# A nanobody against a Nanohaloarchaea toxin

The target is the cytotoxic translational repressor of a toxin-antitoxin stability system from unclassified Candidatus Nanohaloarchaea, possibly a single domain of it.

Target sequence: MNYSFKETAKNSLEELDVDEVKEILRLIEEMIEEGFSHPKVKMIKERNGDWVYRLKVDRENTNHRVFLDYVEGDIKILDIMHRDVAYEGKYGNG

Starting nanobody, numbered sequentially rather than by an antibody scheme: QVQLVESGGGLVQAGGSLRLSCAASGFTLSDASSRWYRQAPGKEREWVAAITSGGGSTYYADSVKGRFTISRDNAKNTVYLQMNSLKPEDTAVYYCNVLKIGYSGRTDDYWGQGTQVTVSA

Predicted complex (target, then binder):
């Protein structure tokens, strides 16, 4: 199973501290190994009514939410946001 | 063999300016995001600024926003930190970091040796 980043998600990683990036990527890899039953993964409903997977990253210095889709056997990372702002837009009202 | 070499540090009076450079060899800077960090004696390393691999976006810590500017010259394979309106609390060793985030999330990160910036009152 491969995964890729949407441009917005990759750009979000490029602005973060290197240790935060590494922790986020480690959790993504852990989710890929364990599948969508991973305890940090949940399906949530977007504001527009569509469903998306959300991976929680909550570590001492890294508090982010990863939003992703599973399409045709591949994972697409859609957005990566700090927990404090993650639900203010399209992923809000959940 | 990747090397990052910082230069441009020194002693400057409060209110002054310095321009730090980070020259890269063995690696093309436009393939990765570049960052500046700083560490004062007895403190944890602090992220200061970042520039994206495409060069279209720059980001700053609140403590330096409006005073510092990160930029990159791809022809010289060098990233810069222009520091204006310097304050004594900006005194630190400044490090450049390059983080390559691969297609599948693989990362390579590289660090320079640091350059000392000292801002006198």
């Amino acid at each position: 199973m491969n995964y890729s980043f949407k441009e917005t998600a990759k750009n979000s990683l490029e602005e973060l501290d290197v240790d935060e990036v590494k922790e986020i990527l480690r959790l993504i890899e852990e989710m890929i190994e364990e599948g969508f039953s991973h305890p940090k993964v949940k399906m949530i409903k977007e504001r527009n009514g569509d469903w998306v997977y959300r991976l929680k990253v909550d570590r001492e210095n890294t508090n982010h939410r990863v939003f992703l889709d599973y399409v045709e056997g591949d994972i697409k990372i859609l957005d990566i946001m700090h927990r404090d702002v993650a639900y203010e837009g399209k992923y809000g009202n959940g | 063999q990747v090397q990052l070499v910082e230069s441009g540090g020194g002693l400057v009076q409060a209110g002054g300016s310095l321009r730090l450079s980070c020259a890269a060899s063995g690696f093309t800077l436009s393939d990765a995001s570049s960052r500046w960090y700083r560490q004062a004696p007895g403190k944890e390393r602090e992220w200061v600024a970042a520039i994206t691999s495409g060069g279209g976006s720059t980001y700053y810590a609140d403590s330096v926003k409006g005073r510092f500017t990160i930029s990159r010259d791809n022809a010289k394979n060098t990233v810069y930190l222009q520091m204006n309106s310097l304050k004594p609390e900006d005194t630190a060793v400044y490090y450049c970091n390059v983080l390559k985030i691969g297609y599948s999330g693989r990362t390579d990160d590289y660090w320079g040796q640091g350059t000392q910036v000292t801002v006198s009152a």

Every structure and every change in binding here is predicted, not measured.

## CDR1 and CDR3

What is the verdict on S33E in the binder's CDR1: tighter, looser or the same? Looser, by prediction. The replacement trades a small hydroxyl for a longer, negatively charged side chain. Neither version can be placed reliably on the target, so contacts offer no explanation, and the starting design remains the running best.

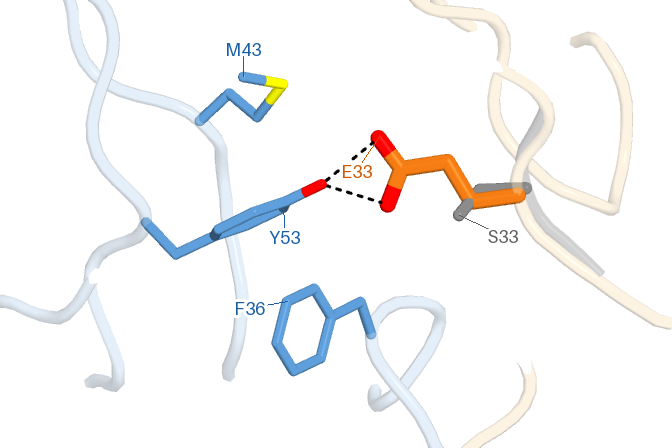
S33E near target F36, M43 and Y53, with the old binder laid onto the new pose; close-ups show the old side chain gray, the new one orange and target residues blue. Only one of the repeated predictions is pictured each time, with dashes for its possible hydrogen bonds; a bond that most other predictions lack is treated as absent in the text.

True or false: S33Y in CDR1 with G105S in CDR3 strengthens binding. False; predicted binding weakens. Tyrosine adds a bulky ring, while replacing glycine limits how a loop can bend. The binder's position stays uncertain, and neither replacement can be singled out as the cause.

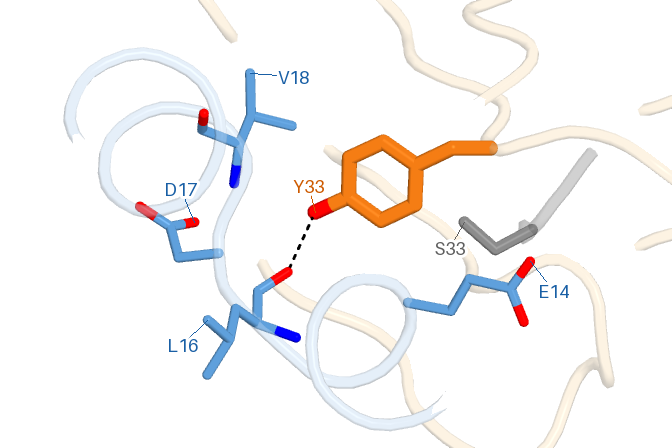
S33Y with target E14, L16, D17 and V18.

Does I101M in CDR3 reduce binding? Yes, it is predicted to. Methionine is hydrophobic like isoleucine, but unbranched and more flexible. Shape may therefore matter at this position, although there is no dependable model of the complex to test that idea against.

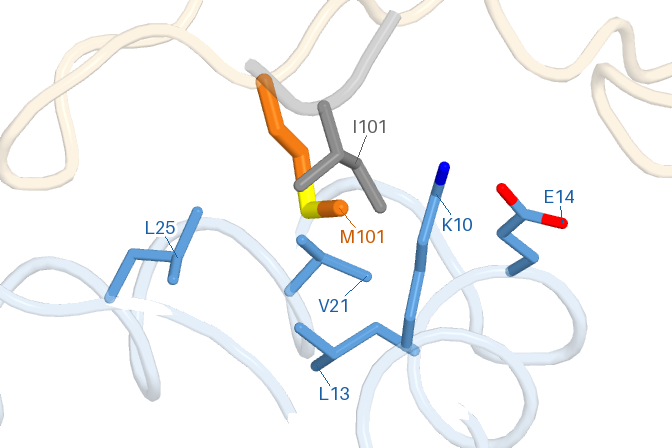
I101M with target K10, L13, E14, V21 and L25.

Can I order S33Y with S104F without worrying about losing binding? No, binding is expected to drop. This step puts aromatic rings in place of serines in both CDR1 and CDR3. Such rings can bury a lot of surface when they find a matching patch, but no settled docking arrangement emerges here.

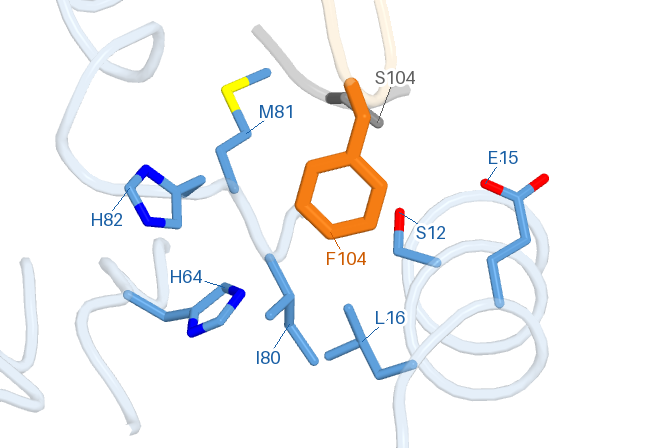
S104F near target S12, E15, L16, H64 and H82, with the old binder laid onto the new pose.

Can the variant with R35L and L99F out-bind the running best? No, it falls short in the prediction. The end of CDR1 loses a charged hydrogen-bond donor, and CDR3 gains a larger hydrophobic side chain. With the placement still unresolved, either change could account for the loss.

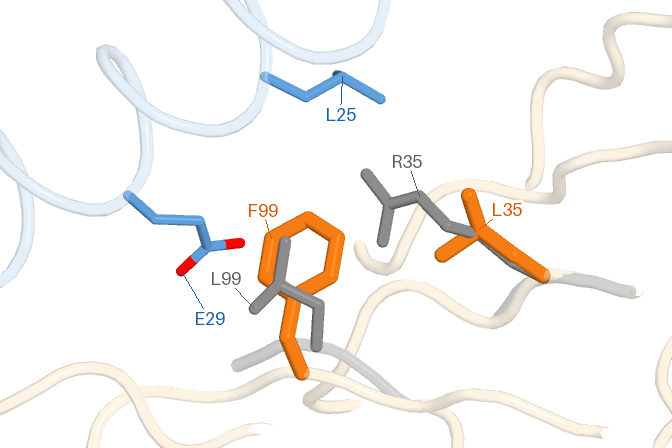
R35L and L99F near target L25 and E29, with the old binder laid onto the new pose.

Is N97I, at the base of CDR3, tighter, looser or the same? It is computed to be looser. Isoleucine removes an amide that can form hydrogen bonds and substitutes a branched hydrocarbon. Neither residue has contacts that can be trusted, so the reason remains open.

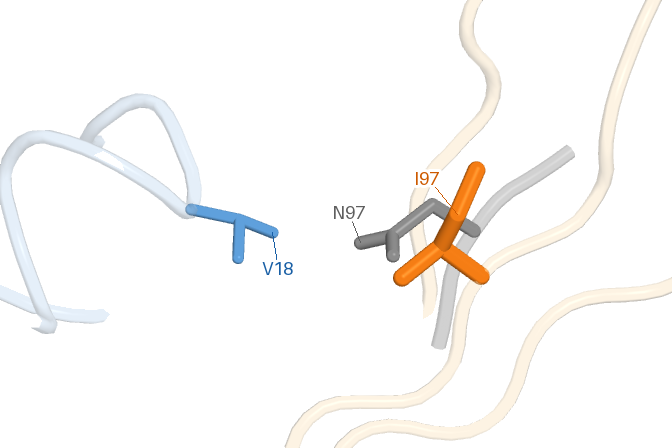
N97I with target V18.

True or false: R35G together with I101V strengthens binding. False; modelled binding gets weaker. Both replacements take atoms away, the whole arginine side chain in CDR1 and one carbon in CDR3. Less surface for contact is a plausible cost, but the uncertain docking cannot confirm it.

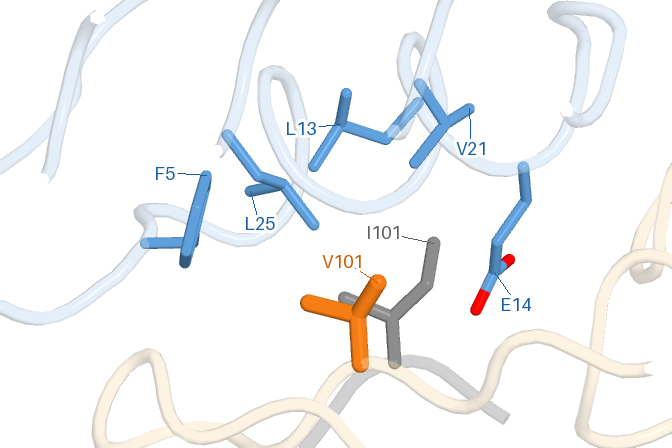
I101V with target F5, L13, E14, V21 and L25.

Does S104W in CDR3 reduce binding? Yes, the prediction is lower. Tryptophan offers the largest ring system of any amino acid, yet the binder still finds no definite seat. This time the aromatic at position 104 comes alone, so the loss belongs to it.

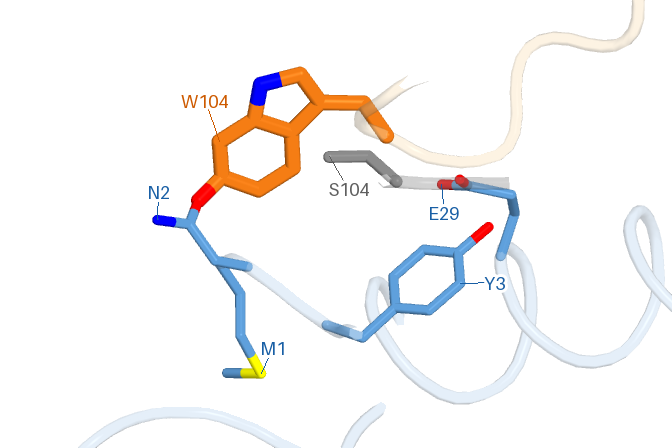
S104W with target M1, N2, Y3 and E29.

Can I order G102S in CDR3 without worrying about losing binding? Yes, predicted binding improves, and this variant becomes the running best. The binder now takes up a credible position, with its S102 just grazing target F5. So slight a contact hardly explains the gain. Serine allows fewer backbone shapes than glycine, so one inference is that it steadies the loop in a form that fits the target.

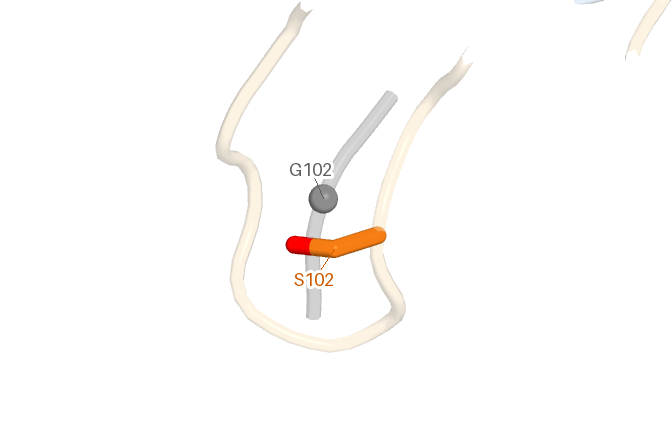
G102S, with no target residue close enough to be drawn.

## The loops and the target's helices

Can A50H in CDR2 out-bind the running best? No, it is predicted to fall short. Binder A50 lightly brushes target E14 and E15, and with histidine there the complex can no longer be modelled reliably. The likely reading is that a methyl group fits beside this helix, whereas an imidazole ring crowds it.

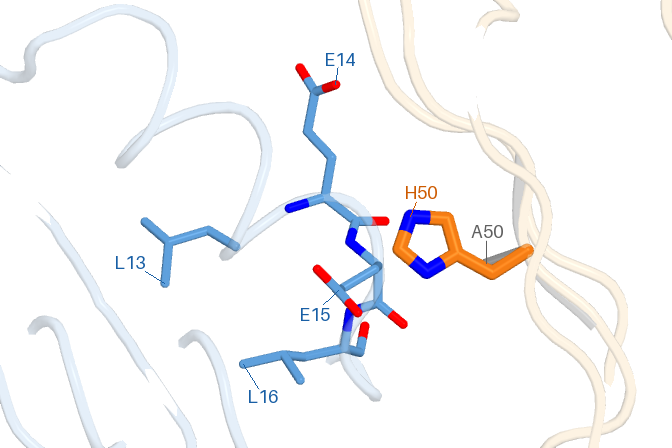
A50H near target L13, E14, E15 and L16, with the variant laid onto the earlier design's pose.

What is the verdict on S53D in CDR2 with I101Y in CDR3? Much looser, by prediction. In the running best, binder S53 hydrogen-bonds to target E14 through both its backbone and its side chain, while binder I101 rests against target L13. The variant has no clear docking position. Aspartate would put a negative charge beside a glutamate, and tyrosine may be too large for the isoleucine's place, but this step cannot separate the two effects.

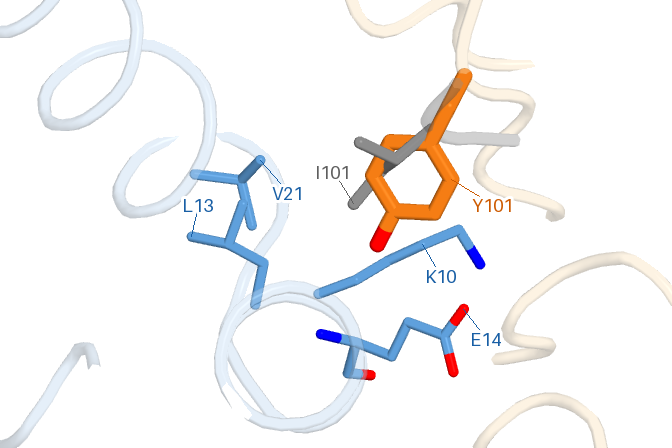
I101Y near target K10, L13, E14 and V21, with the variant laid onto the earlier design's pose.

True or false: D109A in CDR3 strengthens binding. False; predicted binding gets far weaker. Binder D109 forms a salt bridge with target K22. Alanine has no charge to offer the lysine, and the binder's placement becomes uncertain. Because this replacement comes alone, it is good evidence that an acid at position 109 helps anchor the modelled complex.

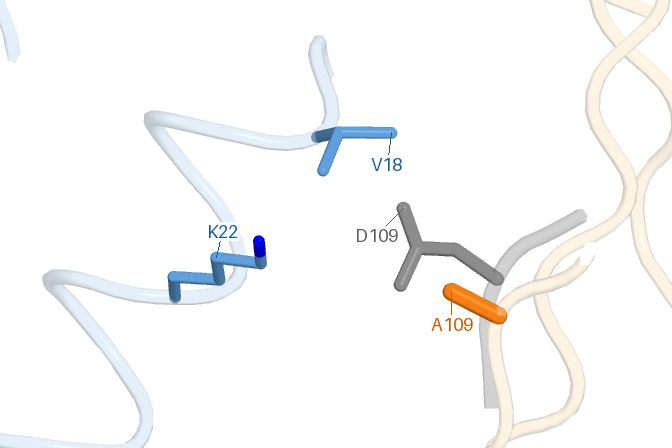
D109A with target V18 and K22.

Does S33R with I101Y reduce binding? Yes, the computed drop is large. Binder S33 lies against target E14 and binder I101 against target L13, and the variant loses that defined arrangement. Arginine might seem a natural partner for glutamate, but opposite charges help only if the side chain has room. I101Y appears in both this pair and the one with S53D, which makes it a suspect without isolating it.

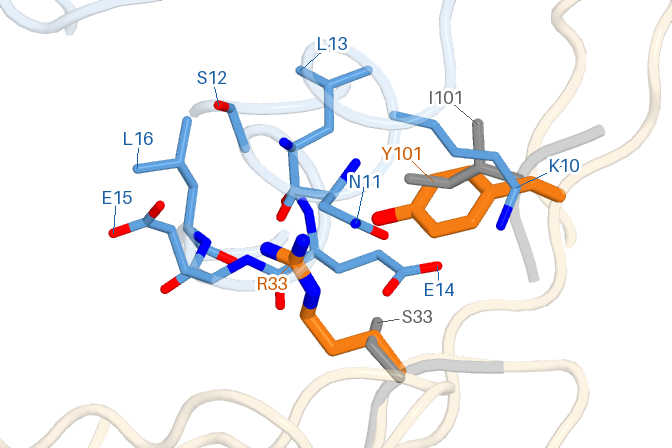
I101Y and S33R near target K10, L13, E14 and E15, with the variant laid onto the earlier design's pose.

Can I order Y103Q in CDR3 without worrying about losing binding? Yes, predicted binding holds about steady. The tyrosine only skims target Y3, S4 and F5, and glutamine does the same while also reaching target E7. The ring apparently contributes little in this design. With no clear gain, the running best keeps Y103.

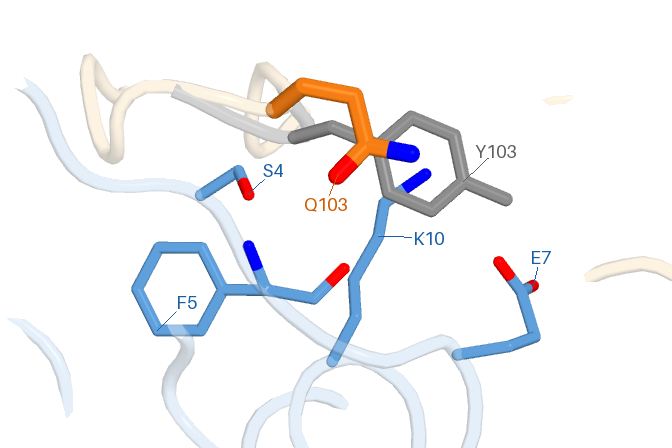
Y103Q with target S4, F5, E7 and K10.

## CDR2 and the charged contacts

Can G55D in CDR2 out-bind the running best? Yes, it is predicted to, and it is carried forward alongside G102S. Neither glycine nor aspartate makes lasting contact with the target here. Elsewhere, binder S33 gains a hydrogen bond to the backbone of target E14, while binder R35 loses one to the backbone of target L13. The benefit may be indirect, through the shape of CDR2, but the contacts do not settle it.

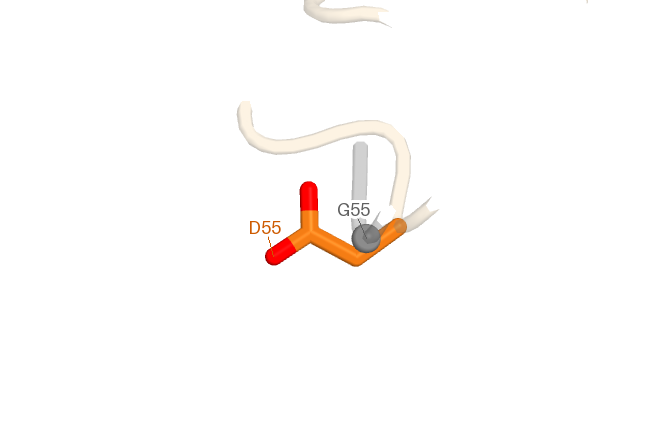
G55D, with no target residue close enough to be drawn.

Is G54S, next door in CDR2, tighter, looser or the same? Looser, in the prediction. The glycine stays clear of the target, whereas serine brushes target N11 and E14. Binder R35 regains its bond to the target L13 backbone, binder Y37 meets target V18, and binder Y59 hydrogen-bonds to target E15. However, binder S33 loses its bond to the target E14 backbone.

More contacts need not mean better predicted binding. The S33 bond appears with the gain from G55D and vanishes with this loss, so it may matter. The turn may also need glycine's flexibility at position 54.

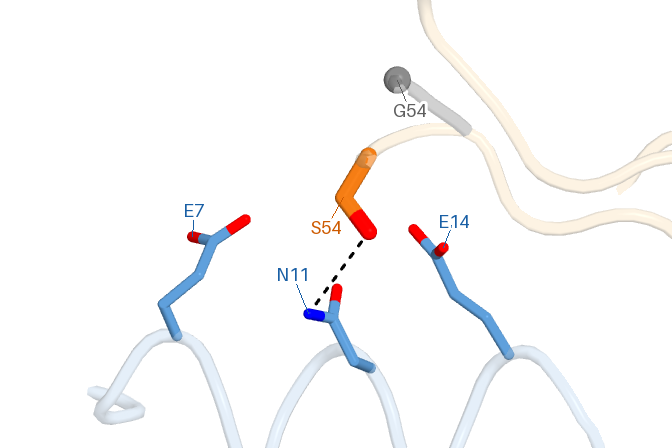
G54S with target E7, N11 and E14.

True or false: Y59R in CDR2 with D109E in CDR3 strengthens binding. True, predicted binding improves, and both replacements join the running best. Binder Y59 lies against target E15; arginine keeps that contact and adds a salt bridge. At position 109, the longer glutamate preserves the salt bridge to target K22 but gives up the aspartate's contact with target V18. Binder A50 and T52 also settle against target E15.

The new charge pair is an appealing explanation, since it complements an acidic stretch of the target. Still, neither replacement is tested alone, so the credit stays with the pair.

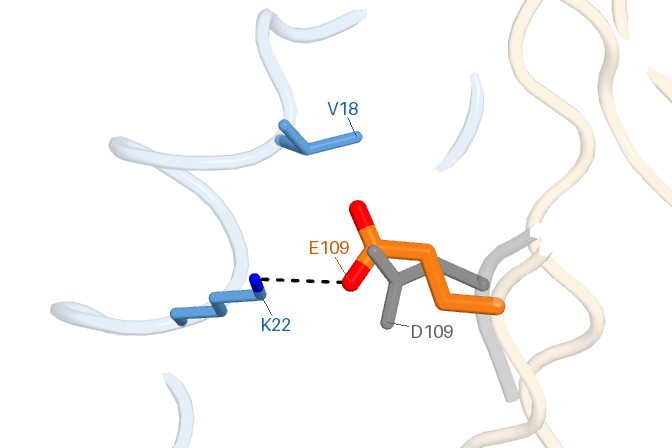
D109E with target V18 and K22.

## The loop tips

Does S104N in CDR3 reduce binding? No, predicted binding holds. Serine and asparagine both make only glancing contact with target Y3. This position seems to tolerate either small polar residue, in contrast to the tryptophan tried in the starting design. The running best keeps S104.

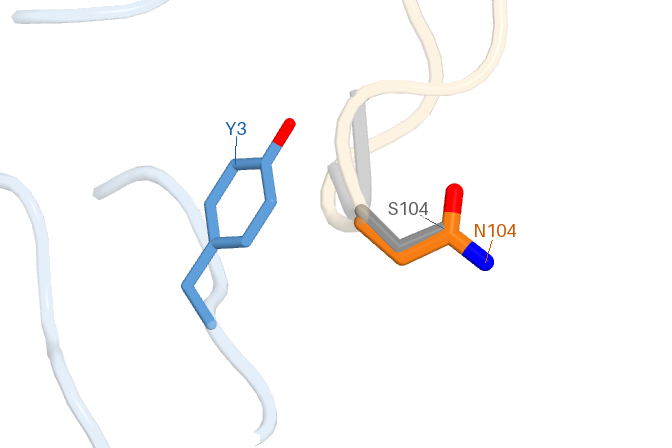
S104N with target Y3.

Can I order T28I in CDR1 with S102D in CDR3 without worrying about losing binding? Yes, binding is expected to stay about level. Position 28 has no persistent target contact with either residue. At position 102, serine and aspartate both graze target F5 and K10, and the acid forms no salt bridge with that lysine. This fits the idea that position 102 acts through loop shape more than direct contact. Neither replacement is kept.

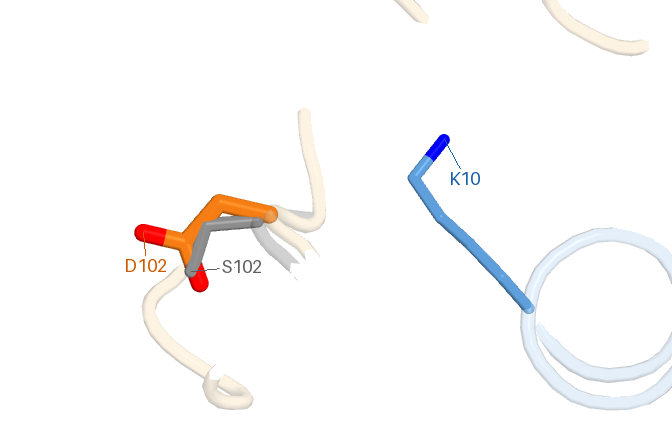
S102D with target K10.

## What this target wants from a binder

The best design overall carries G55D, Y59R, G102S and D109E. Its predicted binding is far better than the starting design's, though the modelled interface is only moderately certain.

Final sequence: QVQLVESGGGLVQAGGSLRLSCAASGFTLSDASSRWYRQAPGKEREWVAAITSGDGSTRYADSVKGRFTISRDNAKNTVYLQMNSLKPEDTAVYYCNVLKISYSGRTDEYWGQGTQVTVSA

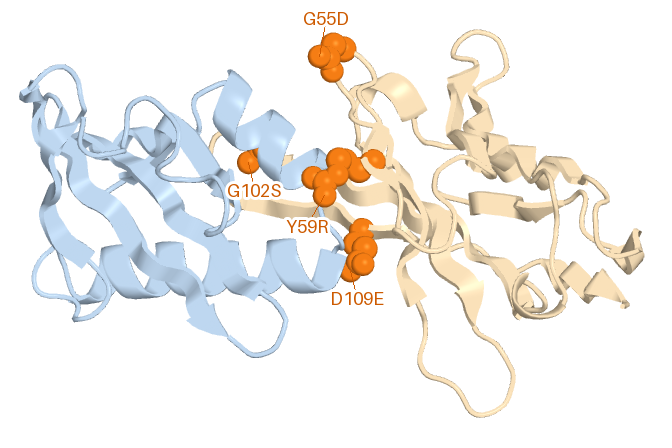
The whole final complex, with the target pale blue, the binder pale orange and the side chains that differ from the start as orange spheres.

The predictions favor matched charges along the target's helices. Keep an acid at binder position 109 for target K22, the best-supported requirement. Binder R59 pairs with target E15, and framework R45 with target D19. Framework Y37 and W47 lie against target D17, with Y37 also hydrogen-bonding to it and to the target V18 backbone. The framework contacts come from the final model and are untested by replacement.

Around target E14 and E15, the predictions favor small side chains at binder S33, A50, T52 and S53, with S53 hydrogen-bonding to target E14. Binder R35 adds bonds to the backbone of target E14 and L16. Aliphatic side chains supply hydrophobic contact: binder L99 against target V18 and V21, and binder I101 against target L13 and E14.

Binder Y103 forms a backbone hydrogen bond with target F5, lies against target F5, E7 and K10, and hydrogen-bonds to that E7, although glutamine does about as well in an earlier design. The predictions also favor serine over glycine at binder position 102, aspartate at 55, glycine at 54 and a small polar residue at 104.

Avoid neutralizing binder position 109 or crowding position 50. Be wary of large side chains at 33 and 104, an acid at 53, and any departure from isoleucine at 101, remembering that much of this evidence comes from paired replacements or uncertain models.